Reading a nanobody interface with a PemK/MazF family toxin

The starting design is a 120-residue nanobody that meets its target, a type II toxin-antitoxin PemK/MazF family toxin from Halobacteria, through CDR2, CDR3 and part of its framework. Every structure and binding effect here is a computed prediction, not a measurement.

Target sequence: MAYPQSAIVIAEDPFGNAPKRPYLILSNDHVPFYGQEYIAVVITTTARTEAIELTTNRFEKGRLPQMSYVSPWSVLTLKDWMITKQPAKATDTTVDDVRQEMEAYLRTD

Starting nanobody: QVQLQESGGGLVQAGGSLRLSCAASGSTLSNLAIGWYRQAPGKQRELVAHSRPGRAEYYADSVKGRFTISRDNAKNTVYLQMNSLKPEDTAVYYCNADDVRGNDPYSDYWGQGTQVTVSS

Computed backbone of the complex, before any changes:
Amino acid sequence: MAYPQSAIVIAEDPFGNAPKRPYLILSNDHVPFYGQEYIAVVITTTARTEAIELTTNRFEKGRLPQMSYVSPWSVLTLKDWMITKQPAKATDTTVDDVRQEMEAYLRTD
Amino acid sequence: QVQLQESGGGLVQAGGSLRLSCAASGSTLSNLAIGWYRQAPGKQRELVAHSRPGRAEYYADSVKGRFTISRDNAKNTVYLQMNSLKPEDTAVYYCNADDVRGNDPYSDYWGQGTQVTVSS
């Protein structure tokens, strides 16, 4: 079983010394080692103008308990074993918005 | 709400075995992702093994082949069988539970820990 694109998951801190936290899965099923590894972005409760606010209309299913923000610059490889649950799923439009912001940070021009 | 009680720690010689127990109350194991963590003095707490409902067990590379996590649903208890123990396995071992139905990333539960000491 694998986590699909737009899943909002709760997972271990990659460094093992912080509370579990939410992440947004960006990768589709073509990512190398799908089902074991995912491309994800950090979700925080800190409001920043650069972050994407997860308003109610950005959830397809479920929710998070506090107003939350996606940080498109905070990209990581998330291991499947780090994930303990999936409380929510974002809309496809939300994933597209995050991808566009991330791409803007990566452009060479 | 969920409470965890670890037991089974102690002093053992290198090459020996111990079985740790984590008895859960307040929820059934089928709703819980259970992890065993350890922390040696001056080191960061690390995940050793975890068991998630409906998923394969995970083991840290340092313990693969030596440690086995298992569940007893009738006793609402998770075990960590530790074989071929080494001095570097010396640590306080903690049980952690996360309710897999919940949507709160800050709502997990820890036991008080049990000391494992492996003498050379």

Numbering is sequential along each chain, not by an antibody scheme. CDR2 lies against the target's N-terminus, Asp80 and Trp81, while CDR3 spans its Lys20, Pro65, Thr84 and Lys85. Each round changes the parent sequence, the best design so far. Changed residues are always the binder's, and the partners they touch are the target's.

1. Q: In CDR3, Gly102 grazes Lys85 and Pro87, and Pro105 packs against Ile10, Pro22 and Pro65. What does G102V/P105G do? A: It is predicted to weaken binding, and no reliable pose emerges. Glycine may sacrifice proline's nonpolar contact and rigidity, though valine could also contribute.

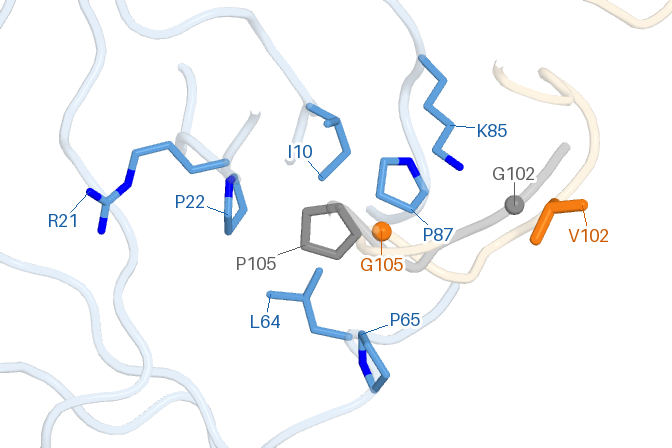
G102V/P105G near target Ile10, Pro65 and Lys85, with old side chains gray, new ones orange and target residues blue. Throughout, dashed lines are the polar contacts of just the one model drawn; the text follows the consensus of the predictions, so the two can differ.

2. Q: Val100 brushes Thr84 and Lys85, and Tyr106 brushes Lys20, Thr45 and Gln66. How does V100I/Y106N fare? A: Predicted binding is improved, and this becomes the parent sequence. Ile100 remains peripheral, Asn106 has no stable partner, and binder Asp104 loses its backbone hydrogen bond to Lys85. The contacts do not explain the gain.

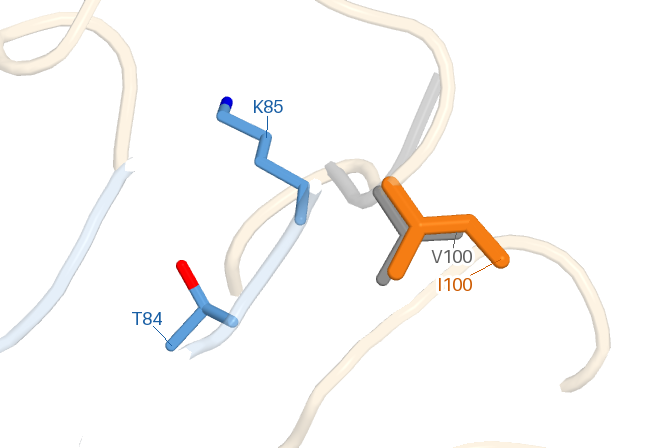
V100I beside target Thr84 and Lys85.

3. Q: Tyr58 in CDR2 rests on Trp81, Asp104 on Pro65, and Pro105 now on Ile10 and Arg21. What follows from Y58W/D104N/P105N? A: Predicted binding is greatly reduced. Trp58 keeps its partner, Asn104's backbone bonds to Lys85, and Asn105 adds Pro22. A polar amide may suit proline's largely nonpolar site poorly, but no change is isolated.

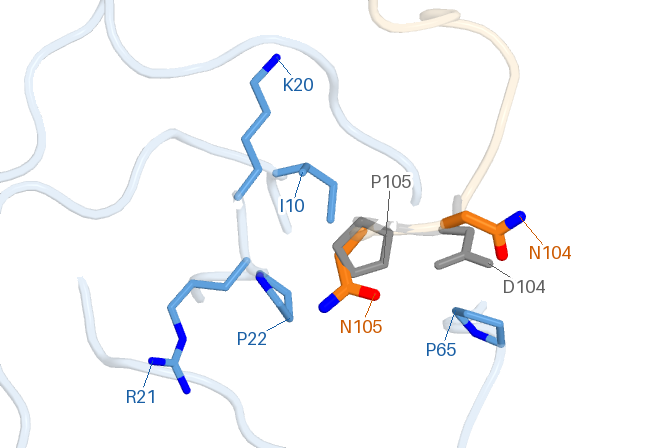
D104N/P105N with target Ile10, Arg21, Pro22 and Pro65.

4. Q: Arg55 in CDR2 contacts Met1 and Tyr3 and forms a salt bridge with Asp80. Asp98 pairs with Lys20 and Lys85, and Asp108 with Lys20. What about R55N/D98S/D108S? A: It is predicted to weaken binding sharply, leaving no dependable pose. Neutral side chains cannot form salt bridges, so uncompensated target lysines are a plausible cause.

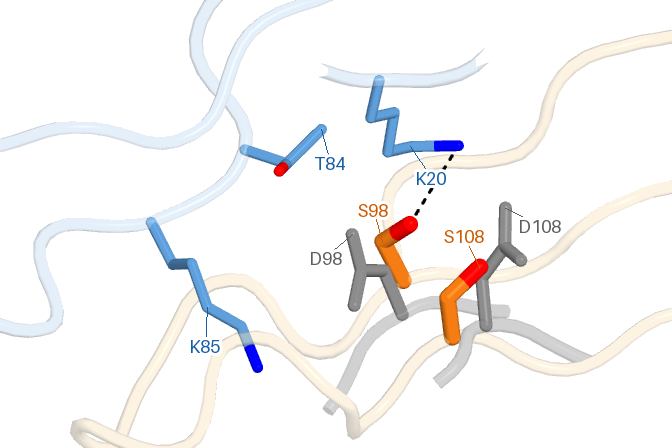
D98S/D108S near target Lys20, Thr84 and Lys85.

5. Q: Besides Arg55's contacts, Asn103 hydrogen-bonds to Arg63's backbone and packs on Pro87. What does R55F/N103P bring? A: Predicted binding is much reduced. Phe55 lies against Met1 and Tyr3, Pro103 against Arg63, and CDR3 gains hydrogen bonds to Lys85. In this parent, those may not repay the polar bonds that both old residues made.

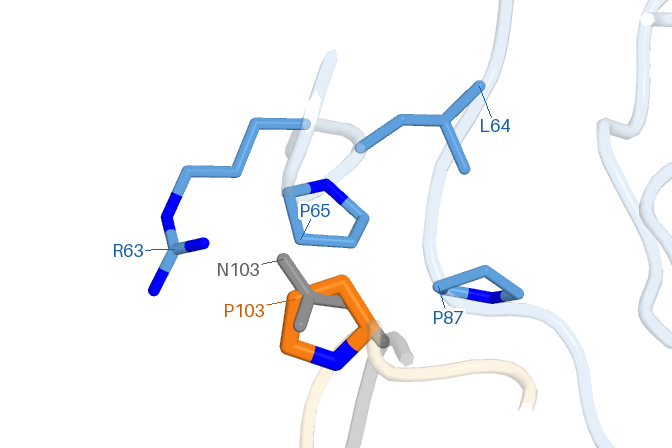
N103P among target Arg63, Pro65 and Pro87.

6. Q: Gly102 skims Lys85, and Asn103 holds Arg63 and Pro87. How does G102N/N103P compare? A: Predicted binding is essentially unchanged, so the parent stays. Pro103 packs on Arg63, and binder Asn102, Asp104 and Ser107 hydrogen-bond to Lys85. These gains may offset Asn103's lost bond and binder Arg52's lost packing on Trp81.

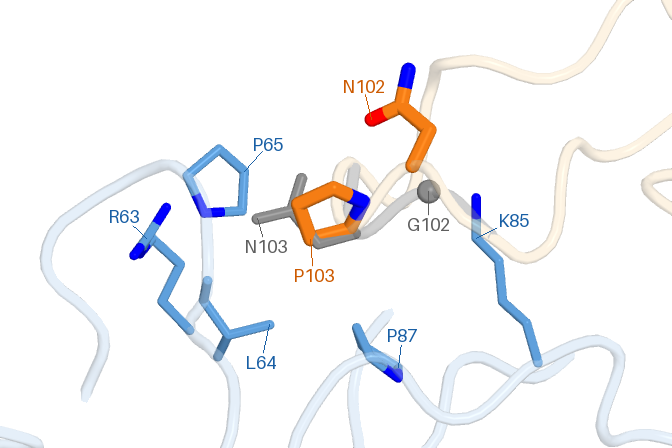
G102N/N103P near target Arg63, Lys85 and Pro87.

7. Q: Arg55 reaches Met1, Tyr3 and Asp80, while Ile100 hardly meets Thr84 and Lys85. What happens with R55V/I100Y? A: A large loss of binding is predicted, with no trustworthy pose. Valine may be too short to cover the target's N-terminus, or tyrosine too bulky for its site.

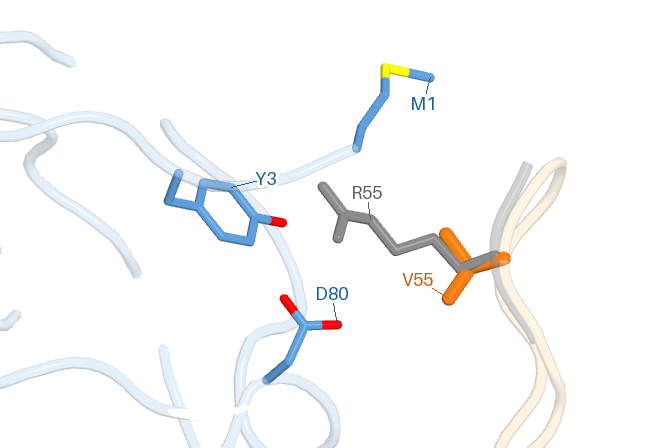
R55V laid onto the parent's pose, by target Met1, Tyr3 and Asp80.

8. Q: In CDR1, Ala33 packs on Thr84 and Ile34 has no steady partner, while CDR3's Ile100 skims the target. What does A33L/I34V/I100V do? A: Predicted binding drops steeply, and the pose is uncertain. Leucine may crowd Thr84, although the two valines could share the cost.

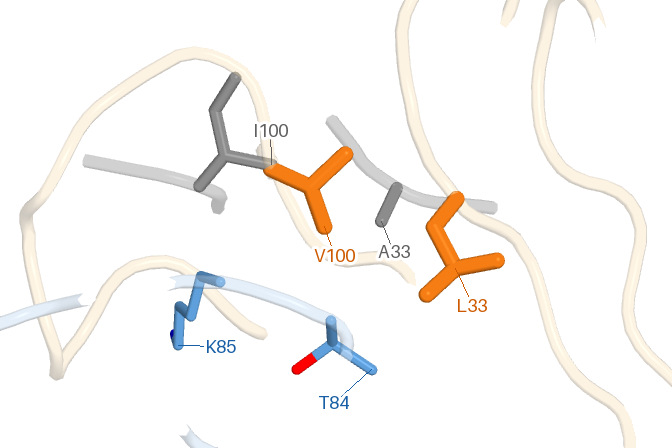
A33L/I100V beside target Thr84 and Lys85.

9. Q: Ile100 lies at the edge of Thr84 and Lys85, and Asn103 bonds to Arg63's backbone. What comes of I100T/N103G? A: It is predicted to weaken binding greatly, and no clear pose is found. Glycine removes a contacting side chain and may loosen CDR3, while threonine offers less nonpolar surface.

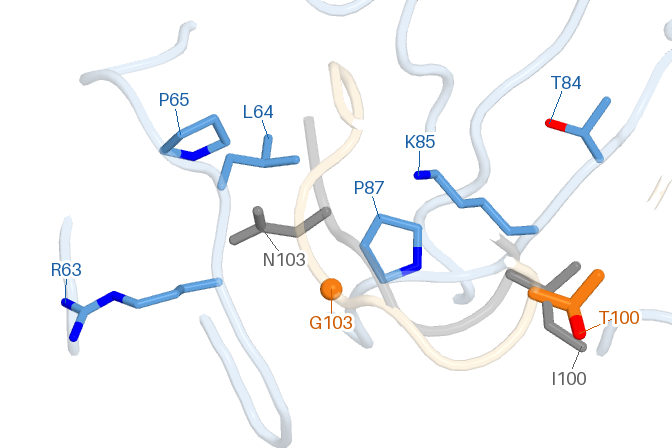
I100T/N103G near target Arg63, Thr84, Lys85 and Pro87.

10. Q: Arg55 bonds to Met1, Tyr3 and Asp80, and Asn103 to Arg63. What is expected of R55F/N103A? A: Predicted binding is reduced. Phe55 covers Met1 and Tyr3, and Ala103 keeps only Pro87. Binder Asn96 also loses Lys20 and Asp104 loses Pro65, suggesting a slacker CDR3.

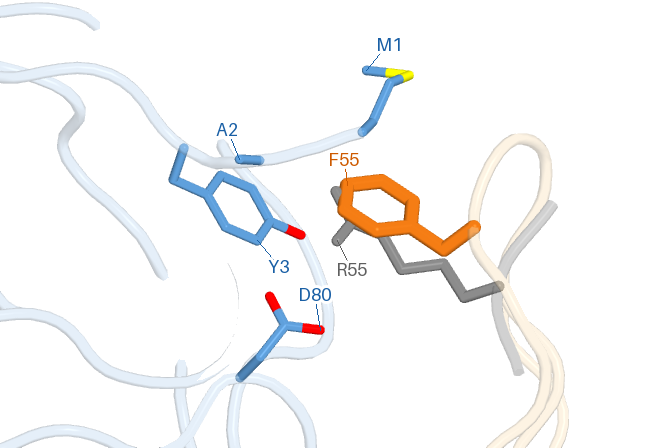
R55F with target Met1, Tyr3 and Asp80.

11. Q: Tyr58 packs against Trp81, and Gly102 lightly touches Lys85. Does Y58F/G102S matter? A: Predicted binding stays about level, and neither change is kept. Phe58 still meets Trp81, so the hydroxyl seems dispensable. Ser102's backbone bonds to Lys85, but binder Arg52 slips off Trp81.

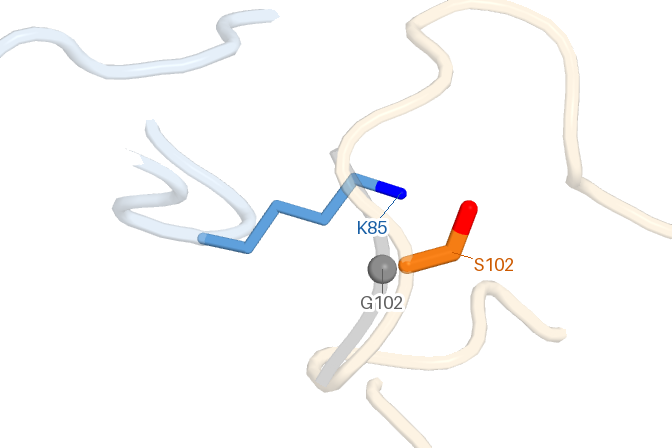
G102S beside target Lys85.

12. Q: Arg55 pairs with Asp80, while in CDR3 Asn96 hydrogen-bonds to Lys20 and Asp104 packs on Pro65. What does R55E/N96H/D104F do? A: Predicted binding is severely reduced, with no convincing pose. Asp80 probably repels the glutamate, and the larger CDR3 side chains may add strain.

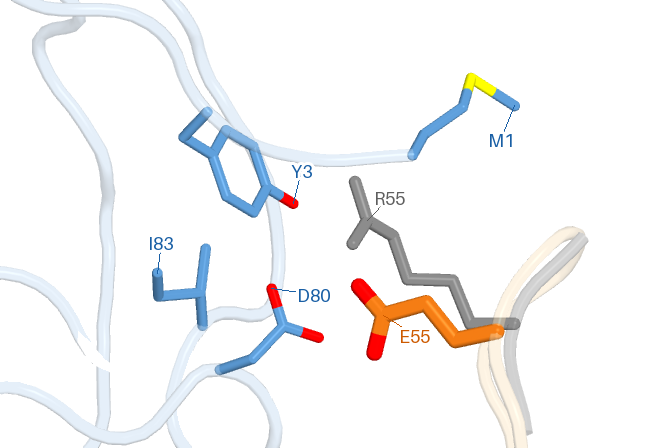
R55E laid onto the parent's pose, near target Met1, Tyr3 and Asp80.

13. Q: Arg52 in CDR2 forms a salt bridge with Asp80 and bonds to the Asp80 and Ile83 backbone. Asp99's backbone bonds to Lys85, and Pro105 meets Ile10 and Arg21. What about R52E/D99E/P105T? A: It is predicted to weaken binding heavily, and the pose is unresolved. Glutamate cannot donate arginine's hydrogen bonds and would face a like charge, a likely contributor.

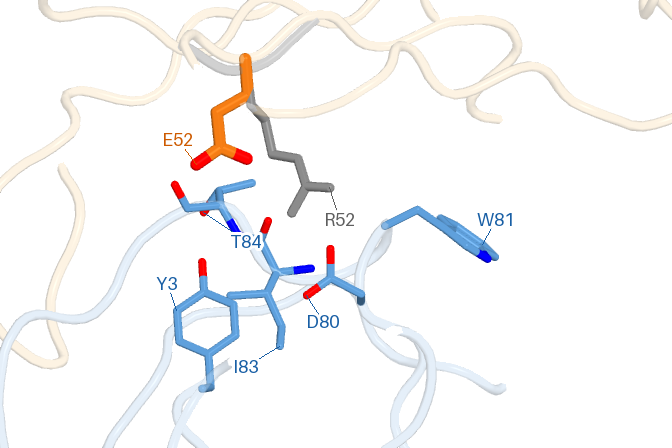
R52E laid onto the parent's pose, near target Asp80, Trp81 and Ile83.

14. Q: Ala33 rests on Thr84, Gly102 grazes Lys85, and Asn103 contacts Arg63 and Pro87. How does A33T/G102N/N103P fare? A: It is predicted to strengthen binding and becomes the parent sequence. Thr33 keeps the packing and hydrogen-bonds to Thr84's backbone, Asn102's backbone bonds to Lys85, and Pro103 meets Arg63. Binder Arg55 loses its Asp80 salt bridge. Since round 6 differs only by lacking A33T, threonine earns the credit here, probably through its hydroxyl.

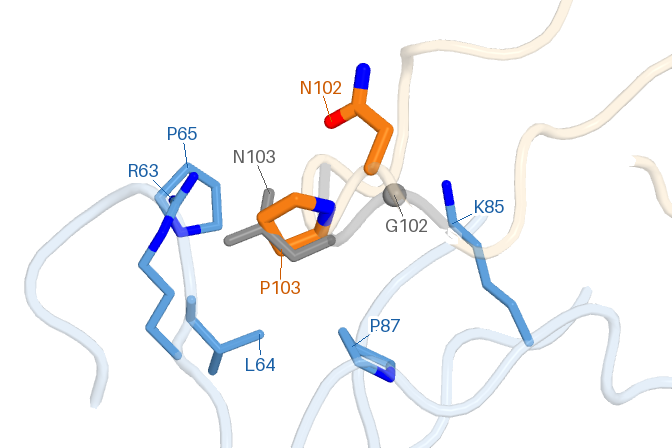
G102N/N103P with target Arg63, Lys85 and Pro87.

15. Q: Ile100 now packs on Lys85, and Pro105 on Ile10, Pro22 and Pro65. What does I100E/P105Y do? A: Predicted binding falls markedly. Glu100 still packs on Lys85 and Tyr105 also reaches Lys20 and Arg21, but binder Thr33 loses its Thr84 packing and Ser107 its Lys85 bond. The large ring may displace the loop.

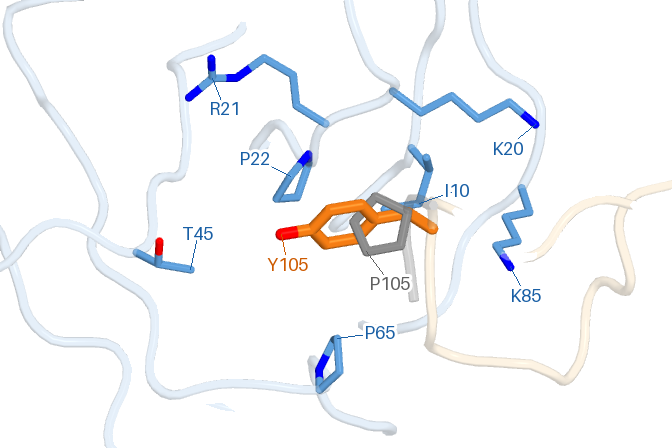
P105Y among target Ile10, Lys20, Arg21, Pro22 and Pro65.

16. Q: Arg55 bonds to Met1's backbone and Tyr3, and Asn106 brushes Pro19 and Lys20. What follows from R55T/N106Y? A: A much weaker interaction is predicted. Tyr106 packs on Pro19, but Thr55 scarcely reaches Met1 and binder Tyr37 loses its packing on Glu12. Threonine seems too short, though N106Y also undoes part of round 2.

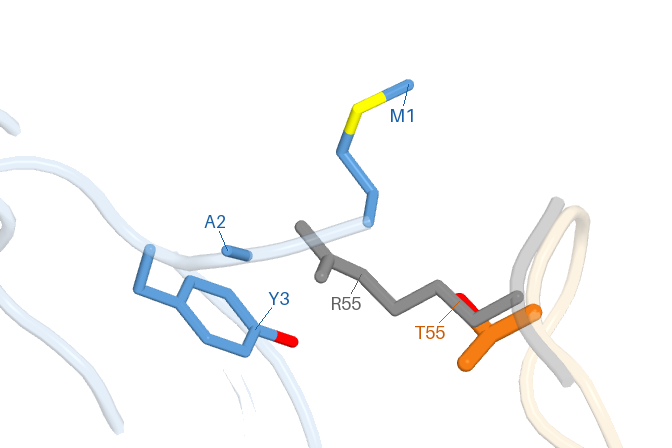
R55T by target Met1, Ala2 and Tyr3.

17. Q: Arg52 engages Tyr3, Asp80, Ile83 and Thr84, Arg55 holds Met1 and Tyr3, and Pro105 sits against Ile10, Pro22 and Pro65. What does R52L/R55K/P105E do? A: Predicted binding is greatly reduced. Leu52 retains only Thr84, Lys55 pairs with Asp80, and Glu105 leaves both prolines for Lys20 and Arg21. Lysine's salt bridge apparently cannot make up for the lost hydrogen bonds and packing.

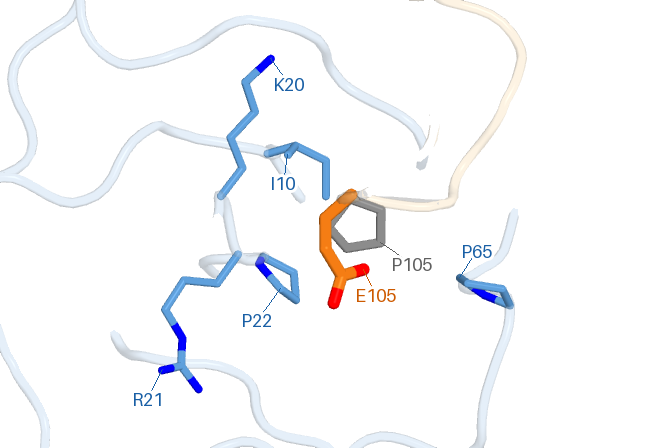
P105E with target Ile10, Lys20, Arg21, Pro22 and Pro65.

18. Q: Ile100 lies on Lys85, and Pro105 on Ile10, Pro22 and Pro65. How does I100V/P105V compare? A: It is predicted to weaken binding. Val100 keeps Lys85, Val105 misses Pro65, and binder Thr33 and Asp98 each lose a contact with Thr84. Nonpolar character alone may not replace proline's shape.

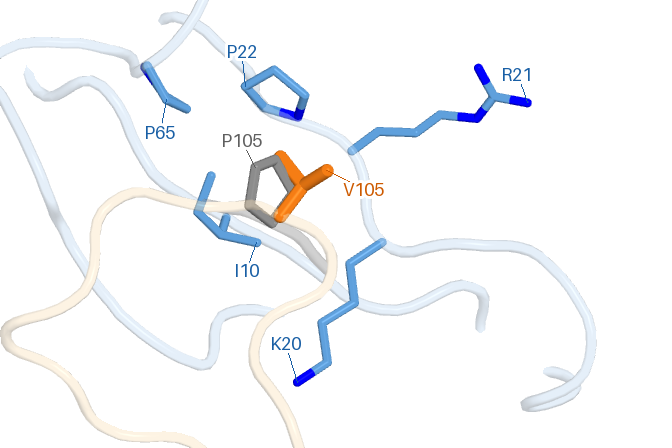
P105V near target Ile10, Pro22 and Pro65.

19. Q: Arg55 hydrogen-bonds to Met1 and Tyr3 and packs on Tyr3, while neighboring Ala56 has no stable partner. What does R55F/A56S do? A: Predicted binding is improved, and both changes are kept. Phe55 packs on Met1 and Tyr3, and Ser56 stays off the target. Unlike in rounds 5 and 10, arginine has no salt bridge to give up, which may make the ring affordable. Serine's contribution is not separated.

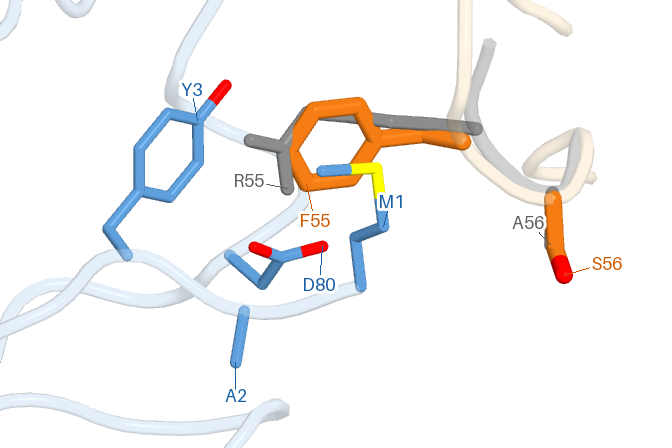
R55F/A56S near target Met1, Tyr3 and Asp80.

The best design carries A33T/R55F/A56S/V100I/G102N/N103P/Y106N. Its predicted binding is far better than the start's, with moderate confidence in the modelled interface.

Final nanobody: QVQLQESGGGLVQAGGSLRLSCAASGSTLSNLTIGWYRQAPGKQRELVAHSRPGFSEYYADSVKGRFTISRDNAKNTVYLQMNSLKPEDTAVYYCNADDIRNPDPNSDYWGQGTQVTVSS

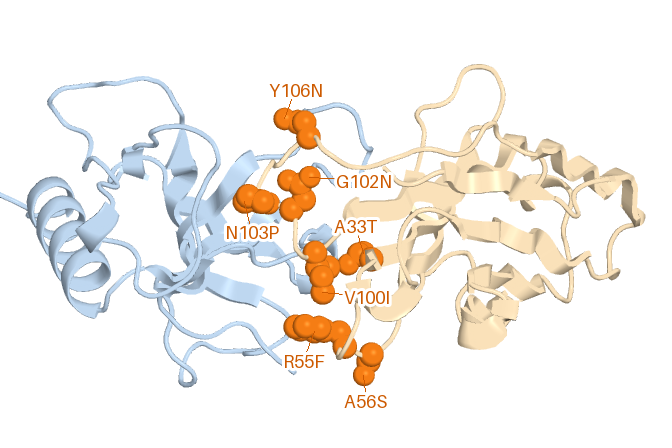
The final complex, target pale blue and binder pale orange, with side chains that differ from the start as orange spheres.

The predictions favor complementary charges: binder Arg52 against target Asp80, and binder Asp98 and Asp108 against target Lys20, with Asp98 and the CDR3 backbone also holding Lys85. They favor a small hydrogen-bonding threonine at binder position 33 for target Thr84, and proline at 105 against target Ile10 and Pro65. Binder Tyr37 bonds to target Glu12, and tyrosine or phenylalanine at 58 suits target Trp81. Position 55 seems to need enough reach to cover target Met1 and Tyr3, supplied by arginine or, in the final setting, phenylalanine.

They disfavor acids facing target Asp80, short side chains at binder position 55, bulk at 33, removing the CDR3 aspartates that meet the lysines, and replacing Pro105. Because changes come in groups, most of these preferences remain inferences.